Reading the interface between a minibinder and a putative methyltransferase

The target is a putative methyltransferase from Actinomycetes: MTNEPQRPHPTGHAEPDGDAHPDWDERYSGEQIWSGEPNRTLVDEIAGVAPGRALDVGCGEGADAVWLAQQGWHVTALDVAESALARGRALAKAVGVDITWLHAGLLEADLPAGGFDLVSAQYPALRRTPDNDAERRLVDLVAPGGTLLVVHHDVSDPSHALAHGFDPADWVGPRDVAALLGPDWEIVVDEVREHHVSGGAGAHHTHDVVVRATRLGHPDRPGA

The starting design is an 86-residue minibinder: EIYLPLEEASAKLRHRLFKDLFANEDLTEDEFYEILDIAFDILKDYFDELEAEGEDEISADEANELFYEILDEADREFRRRKRRRQ

A model of the two together, with the target as the first chain:
């Protein structure tokens, strides 16, 4: 996933427009998009997890990845868009952290099975397949003792979204991933959580589905 | 450079547009669906044009840039419609 803070037309002031030109900055004022702030759910859910190797799936422009690195994680950040990764590299340089940036899709990435103490997928753009390919890959990448965190918006009325040309069932959700977890896993969080965004209208509150699971311990893994 | 078939790129852009607009704190649900419809129309027009030009894929970088262009154009059109109603 890409999240570009750079506005498509910073010189768009030369184009004729109505009176709405300055307002597009306010529409993107959510701190996640414009400030480079990490997702609140990421911050909240891993507060008690000791740093190790982290994979940020669909890292976009790197806000989560950089925050994880600042917390002491050894981060690999994965995205298909080179322009997003370039912005992430610039952010990492400005902050002074080291991140391994990987230009690949999840299924094509050369990543070691069981290689990560945290696998985080925040609002992932992963299409469902009959064989659950993306879900299986996410699960497979988590080390024994490691954490899997998957978060996505909860579309409470999918028939309304469908009528407007978006089918949530086409996309991998947190509970699709949770459904694959066998007895080697403990699901620690599986809940719908109210999402309050900065500057939100009182018209509606969005909700997230949050799944956090731990792959049960490897005997050789000291109190990690 | 990673390339996506047009069908896949279009689907991923629809997903991303839905996700970003759904979380927008300043929109009512009706406003969300109005701007989403505008964005999907712009997206469809763009991809129809690519098909008409004989293209069968688009790079992930181009798709990323297109996302921001669609949002900007949809926002301008949405605001224009809102002003007309006032």
């Amino acid at each position: 996933m890409t999240n570009e803070p750079q506005r498509p037309h910073p010189t768009g002031h030369a184009e004729p427009d109505g009176d709405a030109h300055p307002d597009w900055d306010e529409r993107y004022s959510g701190e996640q998009i414009w400030s480079g702030e990490p997702n609140r759910t990421l911050v909240d859910e891993i507060a008690g997890v000791a740093p190790g190797r982290a994979l940020d799936v669909g890292c976009g422009e790197g806000a989560d990845a950089v925050w994880l690195a600042q917390q002491g994680w050894h981060v690999t950040a994965l995205d298909v868009a080179e322009s997003a990764l370039a912005r992430g590299r610039a952010l990492a340089k400005a902050v002074g952290v080291d991140i391994t940036w990987l230009h690949a899709g999840l299924l094509e990435a050369d990543l070691p099975a069981g290689g990560f103490d945290l696998v985080s997928a925040q609002y992932p753009a992963l299409r469902r397949t009959p064989d659950n390919d993306a879900e299986r890959r996410l699960v497979d990448l988590v080390a024994p003792g490691g954490t899997l965190l998957v978060v996505h918006h909860d579309v409470s009325d999918p028939s309304h979204a469908l009528a407007h040309g978006f089918d949530p069932a086409d996309w991998v959700g947190p509970r699709d991933v949770a459904a694959l977890l066998g007895p080697d896993w403990e699901i620690v969080v599986d809940e719908v959580r109210e999402h309050h965004v900065s500057g939100g209208a009182g018209a509606h509150h969005t909700h997230d589905v949050v799944v956090r699971a731990t792959r049960l311990g490897h005997p050789d893994r000291p109190g990690a | 450079e990673i390339y996506l078939p047009l069908e896949e790129a279009s689907a991923k852009l629809r997903h991303r547009l839905f996700k970003d607009l759904f979380a927008n704190e300043d929109l009512t649900e009706d406003e969300f669906y109005e701007i989403l419809d505008i964005a999907f129309d712009i997206l469809k027009d763009y991809f129809d044009e690519l098909e008409a030009e004989g293209e069968d894929e688009i790079s992930a970088d181009e798709a990323n840039e297109l996302f921001y262009e669609i949002l900007d154009e949809a926002d301008r059109e949405f605001r224009r419609r809102k002003r007309r109603r006032q």

The site is made largely of target loops, with nearby strands and helices. Binder helix 1 lies against a patch rich in rings, including target H152, H153, F166 and W171. Helix 2 meets target H160 through F166, while helix 3 and the binder's N-terminal loop reach the region around target V80 to S83. All structures and binding effects described here are predicted by computation, and none is measured in a laboratory.

Each candidate carries one or two substitutions, always in the binder, and is compared with the reference, the best design so far. We begin with the starting design as the reference.

The first candidate, Y33E, comes out behind in the prediction. In helix 2, the tyrosine packs against target H160, A161 and H164 and hydrogen bonds to the A161 backbone. Glutamate only grazes the two histidines, and the binder shifts, weakening helix 1 contacts too. A short, charged side chain seems a poor replacement for a ring here.

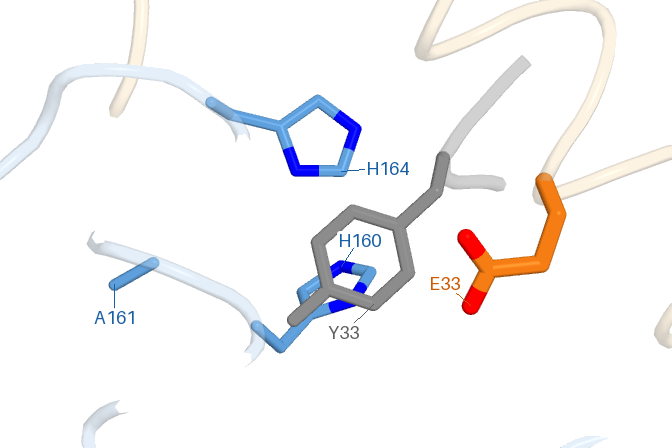
Y33E beside target H160, A161 and H164, with the old side chain gray, the new one orange and target residues blue. Throughout, dashed lines are the polar contacts of just the one model drawn; a bond that most other predictions lack is treated as absent in the text.

With R14Q and D20R, both in helix 1, predicted affinity is lower. Glutamine 14 packs on target F166, which the arginine hardly reached, and arginine 20 finds target Y28 where the aspartate had no steady partner. However, the binder moves, and its F18 leaves target V155 while its H15 loses a hydrogen bond to the target P124 backbone. Either substitution could be responsible.

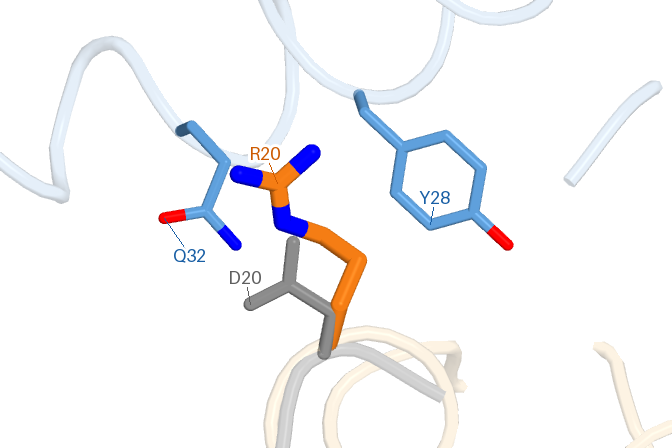
D20R near target Y28 and Q32, with the old binder laid onto the new pose.

The pair I2Y and N64T is predicted to bind worse. In the N-terminal loop, tyrosine keeps the isoleucine's packing on target V80, H103 and A104 and adds a hydrogen bond to target E108. In helix 3, threonine gives up the asparagine's contact with target A81 and hydrogen bond to S83, touching A84 instead. Binder H15 also slips from target P124 and A125, so the losses may outweigh the added bond.

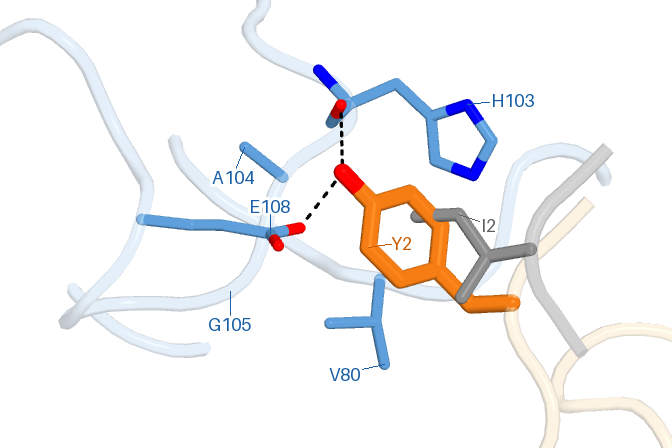
I2Y with target V80, H103, A104 and E108.

Combining I2L with D37A puts the candidate far behind in the prediction. No reliable pose emerges, so there are no new contacts to read. In the reference, I2 rests on target V80, H103 and A104, and D37 in helix 2 packs against and hydrogen bonds to target H164. Alanine cannot make that side-chain bond, a plausible cost, although the leucine may also contribute.

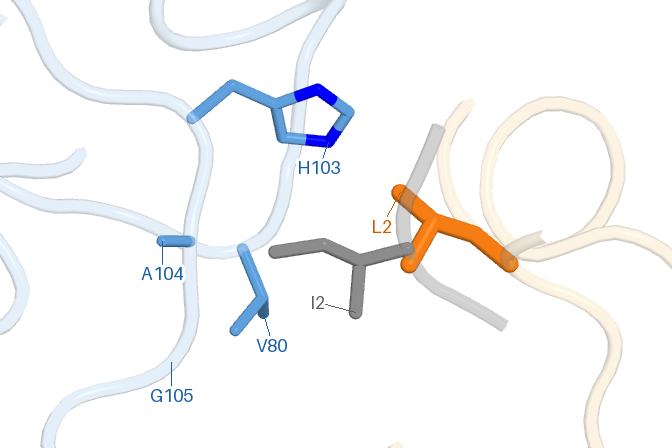
I2L with target V80, H103 and A104.

Y68K, in helix 3, is predicted to destabilize the complex. The tyrosine only brushes target E61. Lysine forms a salt bridge with it but also sits near the positive charge of target R87, and in the shifted pose binder F18 loses target F166. Repulsion may offset the attraction, so a new charge must be judged against all its neighbors.

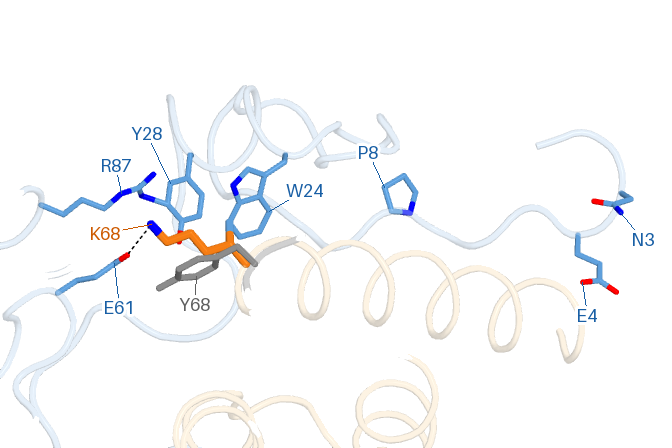
Y68K and its target surroundings, including E61 and R87.

For R16H with D75I, predicted affinity falls. Position 16 in helix 1 has no steady target contact as either residue. In helix 3, isoleucine trades the aspartate's salt bridge with target R27 for packing on target W24 and Y28, and binder F18 comes off target V155 as the pose changes. That trade may be unfavorable, but it is not tested alone.

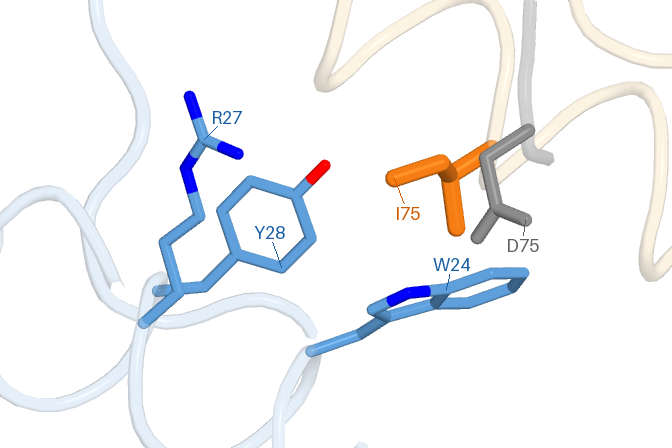
D75I with target W24, R27 and Y28.

Y33F is predicted to bind worse. Phenylalanine still packs on target H160 and H164, but without the hydroxyl it cannot hydrogen bond to the target A161 backbone. The binder shifts, and both its F18 and F40 lose target F166. Taken with Y33E, this suggests that the position needs the ring and the hydroxyl together.

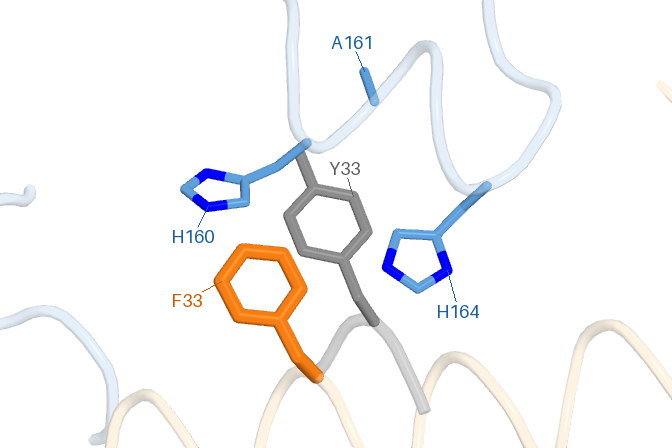
Y33F with target H160, A161 and H164.

L71R leaves predicted affinity about the same. This helix 3 position moves from packing on target Y28 to packing on target W34. The binder settles differently, with its L17 also reaching W34 and its F18 leaving target V155. Gains and losses may roughly cancel, and the reference remains the starting design.

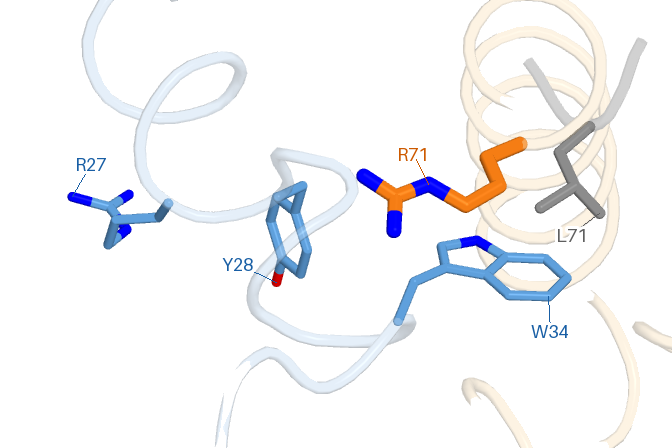
L71R with target R27, Y28 and W34.

K12R, in helix 1, comes out far ahead in the prediction. The lysine hydrogen bonds to the target A125 backbone and packs on target W171, whereas arginine only lightly touches those residues and target V80. The pose shifts, and binder D75 gains packing on target W24. These contacts do not explain so large an improvement. The K12R design becomes the reference.

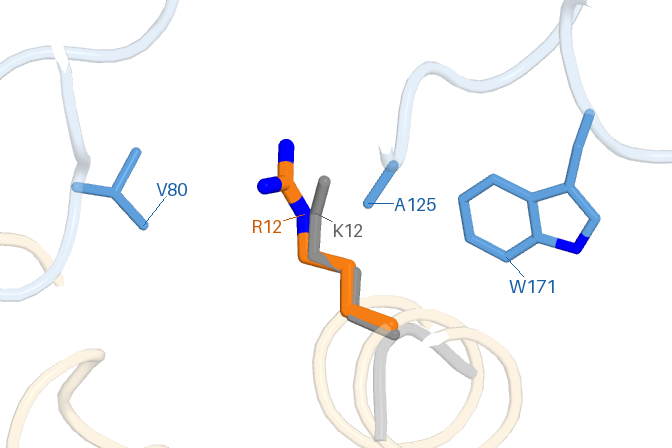
K12R with target V80, A125 and W171.

R14Q, now on its own, is predicted to bind much worse. Where arginine skims target G165 and F166, glutamine packs on F166 and hydrogen bonds to the target H164 backbone. Yet the binder moves, pulling its Y33 from target A161 and H164 and its F40 from G165. The local gain appears to come at the expense of helix 2, and may help explain the earlier result with D20R.

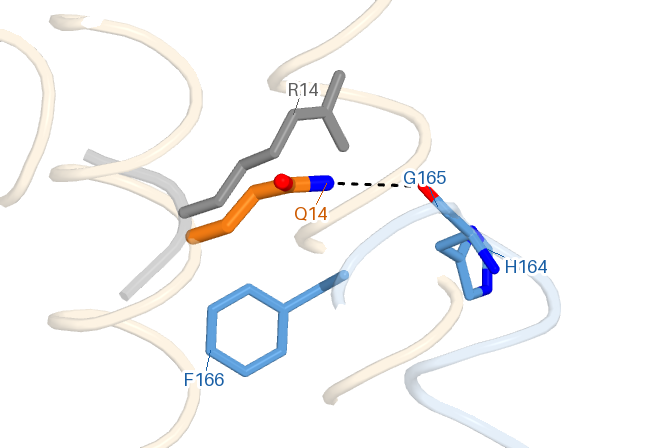
R14Q with target H164, G165 and F166.

Together, F32D and D61V are predicted to destabilize the complex greatly. In helix 2, aspartate replaces the phenylalanine's packing on target H204 with a hydrogen bond to target H205. In helix 3, valine has no steady contact, whereas D61 hydrogen bonds to the backbone of target E82 and S83. Binder I2, K19 and Y33 also lose contacts in the altered pose, and the damage cannot be assigned to one substitution.

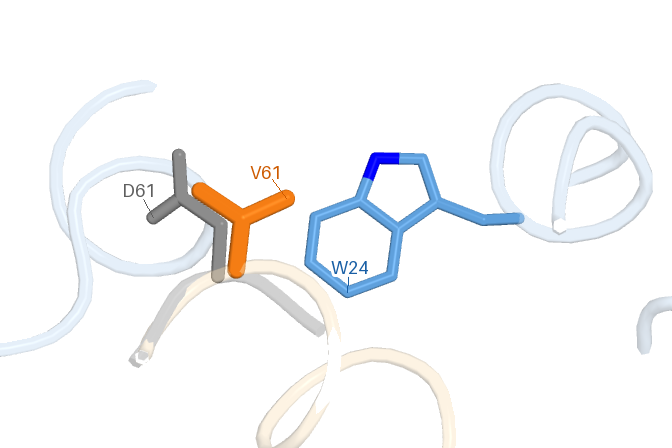
D61V with target W24, the old binder laid onto the new pose.

Predicted affinity is much lower with F40W and E65R. In helix 2, F40 lies on target H164, G165 and F166, but the larger tryptophan sits over H160, A161 and H164. In helix 3, arginine loses the glutamate's salt bridge to target R87. Binder F18 and H15 lose packing as well. Extra bulk, charge reversal or both may displace the binder.

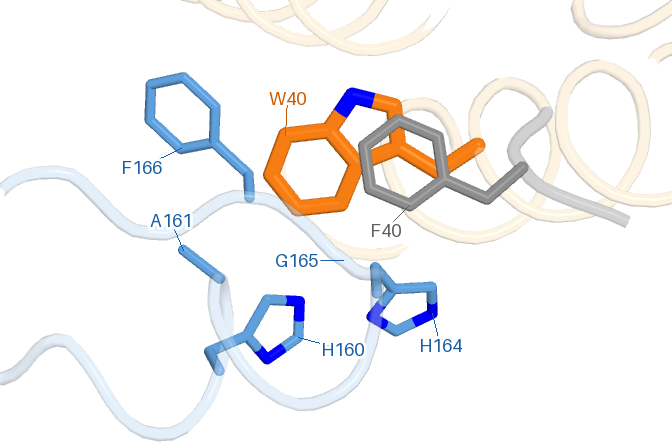
F40W with target H160, A161, H164, G165 and F166.

The candidate with K19F and F22Y, both in helix 1, is predicted to bind better. The lysine touches target Y123 and H153, with a backbone hydrogen bond to the latter, while phenylalanine packs among target H152, H153, V155 and F166. Tyrosine 22 keeps the old ring's packing on target H153 and T206 and adds hydrogen bonds to the backbone of target D154 and S156. A nonpolar ring plausibly suits the first patch and a hydroxyl the second, though their shares are unknown. Both join K12R in the new reference.

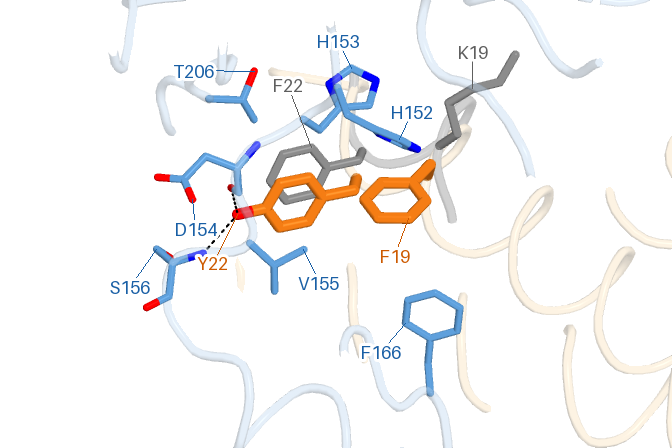
K19F and F22Y with target H152 through S156, F166 and T206.

D61K makes essentially no difference to predicted affinity, and the reference stands. Lysine loses the aspartate's hydrogen bonds to the backbone of target E82 and S83 and finds no steady partner. Those bonds therefore seem dispensable. This casts suspicion on F32D in the earlier pair, although valine and a different reference were involved there.

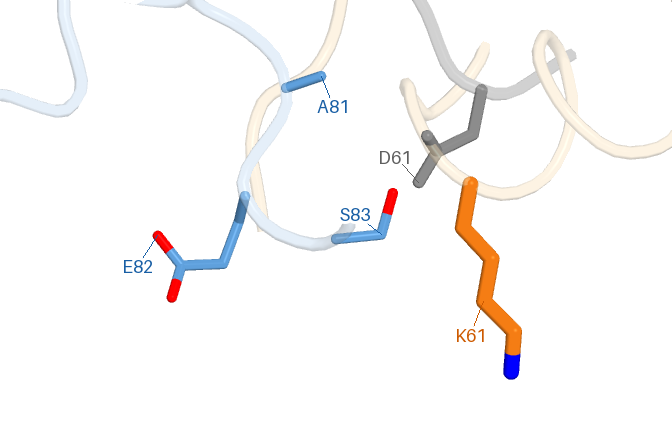
D61K with target A81, E82 and S83.

With I2P and R16N, the prediction is about level, so neither is kept. Proline retains target H103 but lets go of V80 and A104, and asparagine just reaches target A125, where the arginine had no lasting contact. The apparent tolerance at position 2 hints that D37A is the more costly partner of I2L, without proving it.

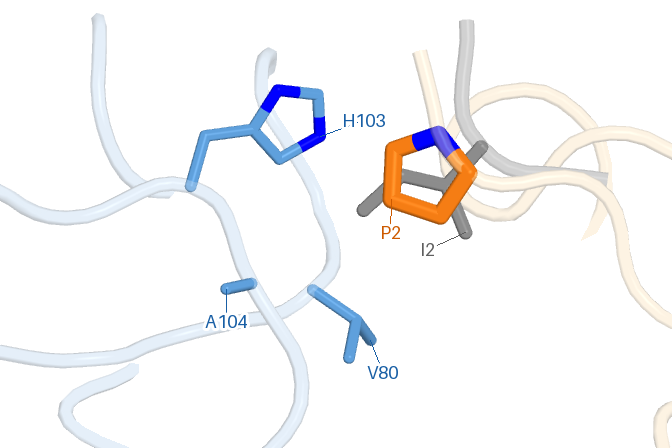
I2P with target V80, H103 and A104.

H15F comes out behind in the prediction. In helix 1, the histidine packs on target A125, F166 and W171 and hydrogen bonds to target H152. Phenylalanine keeps that packing and extends it to P124 and H152, but has no polar atom in its ring for the bond. The hydrogen bond appears to be worth more than the added nonpolar contact.

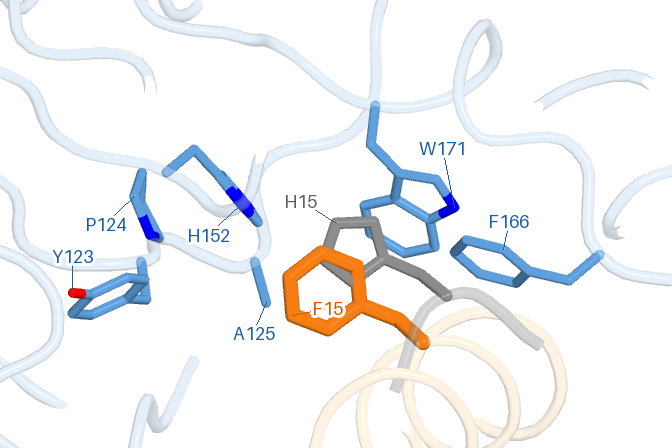
H15F with target P124, A125, H152, F166 and W171.

D61Y is predicted to bind about as well as the reference and is not adopted. Tyrosine packs on target S83 in place of the aspartate's backbone hydrogen bonds. Elsewhere, binder R12 gains a bond to the target A125 backbone and D37 loses packing on target H164. As with lysine, the position seems to accept quite different chemistry.

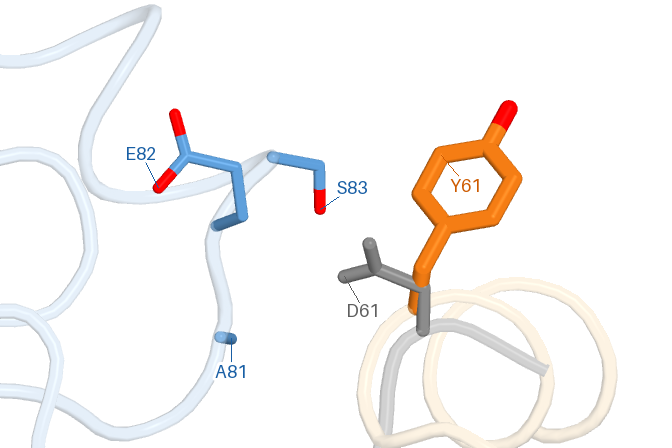
D61Y with target A81, E82 and S83.

Y22D with Y33A falls far behind in the prediction. Aspartate 22 hydrogen bonds to target H160 and H204, abandoning the tyrosine's contacts with H153, D154, S156 and T206. Alanine 33 scarcely reaches target H164. The binder shifts, and its D37 loses hold of H164 too. Removing both tyrosines probably takes away support for both helices, consistent with the other substitutions at position 33.

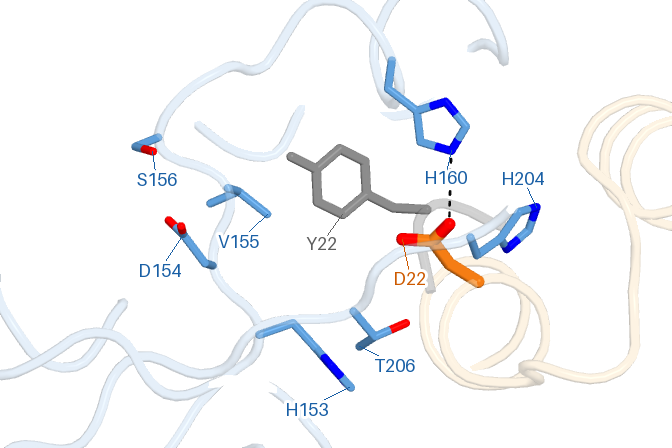
Y22D with target H153 through S156, H160, H204 and T206.

The best design overall carries K12R, K19F and F22Y. It is predicted to bind far better than the starting design, with a confidently modelled interface: EIYLPLEEASARLRHRLFFDLYANEDLTEDEFYEILDIAFDILKDYFDELEAEGEDEISADEANELFYEILDEADREFRRRKRRRQ

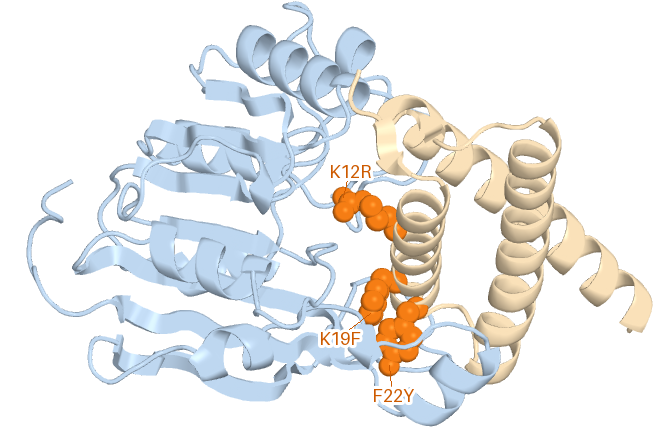
The final complex, with the target pale blue, the binder pale orange and side chains that differ from the start as orange spheres.

For this target, the predictions favor a binder whose first two helices bring rings and well-placed hydrogen bonds to the surface from target H152 to W171. In helix 1, that means histidine at 15 to bond with target H152, phenylalanines at 18 and 19 against target V155 and F166, and tyrosine at 22 to reach the target backbone, with 19 and 22 supported only as a pair. Arginine is strongly favored over lysine at 12, for reasons the contacts leave unclear. In helix 2, tyrosine at 33 is favored for both packing and bonding to target A161. Keeping F32, D37 and F40 is prudent, though each is changed only alongside another position.

Binder position 61 accepts lysine or tyrosine, and 71 accepts arginine, with little predicted effect. The predictions argue against removing the hydrogen-bonding groups at 15 and 33, placing glutamine at 14, or putting lysine at 68 near target R87. Above all, they discourage new local contacts that come with helices 1 and 2 slipping from their partners.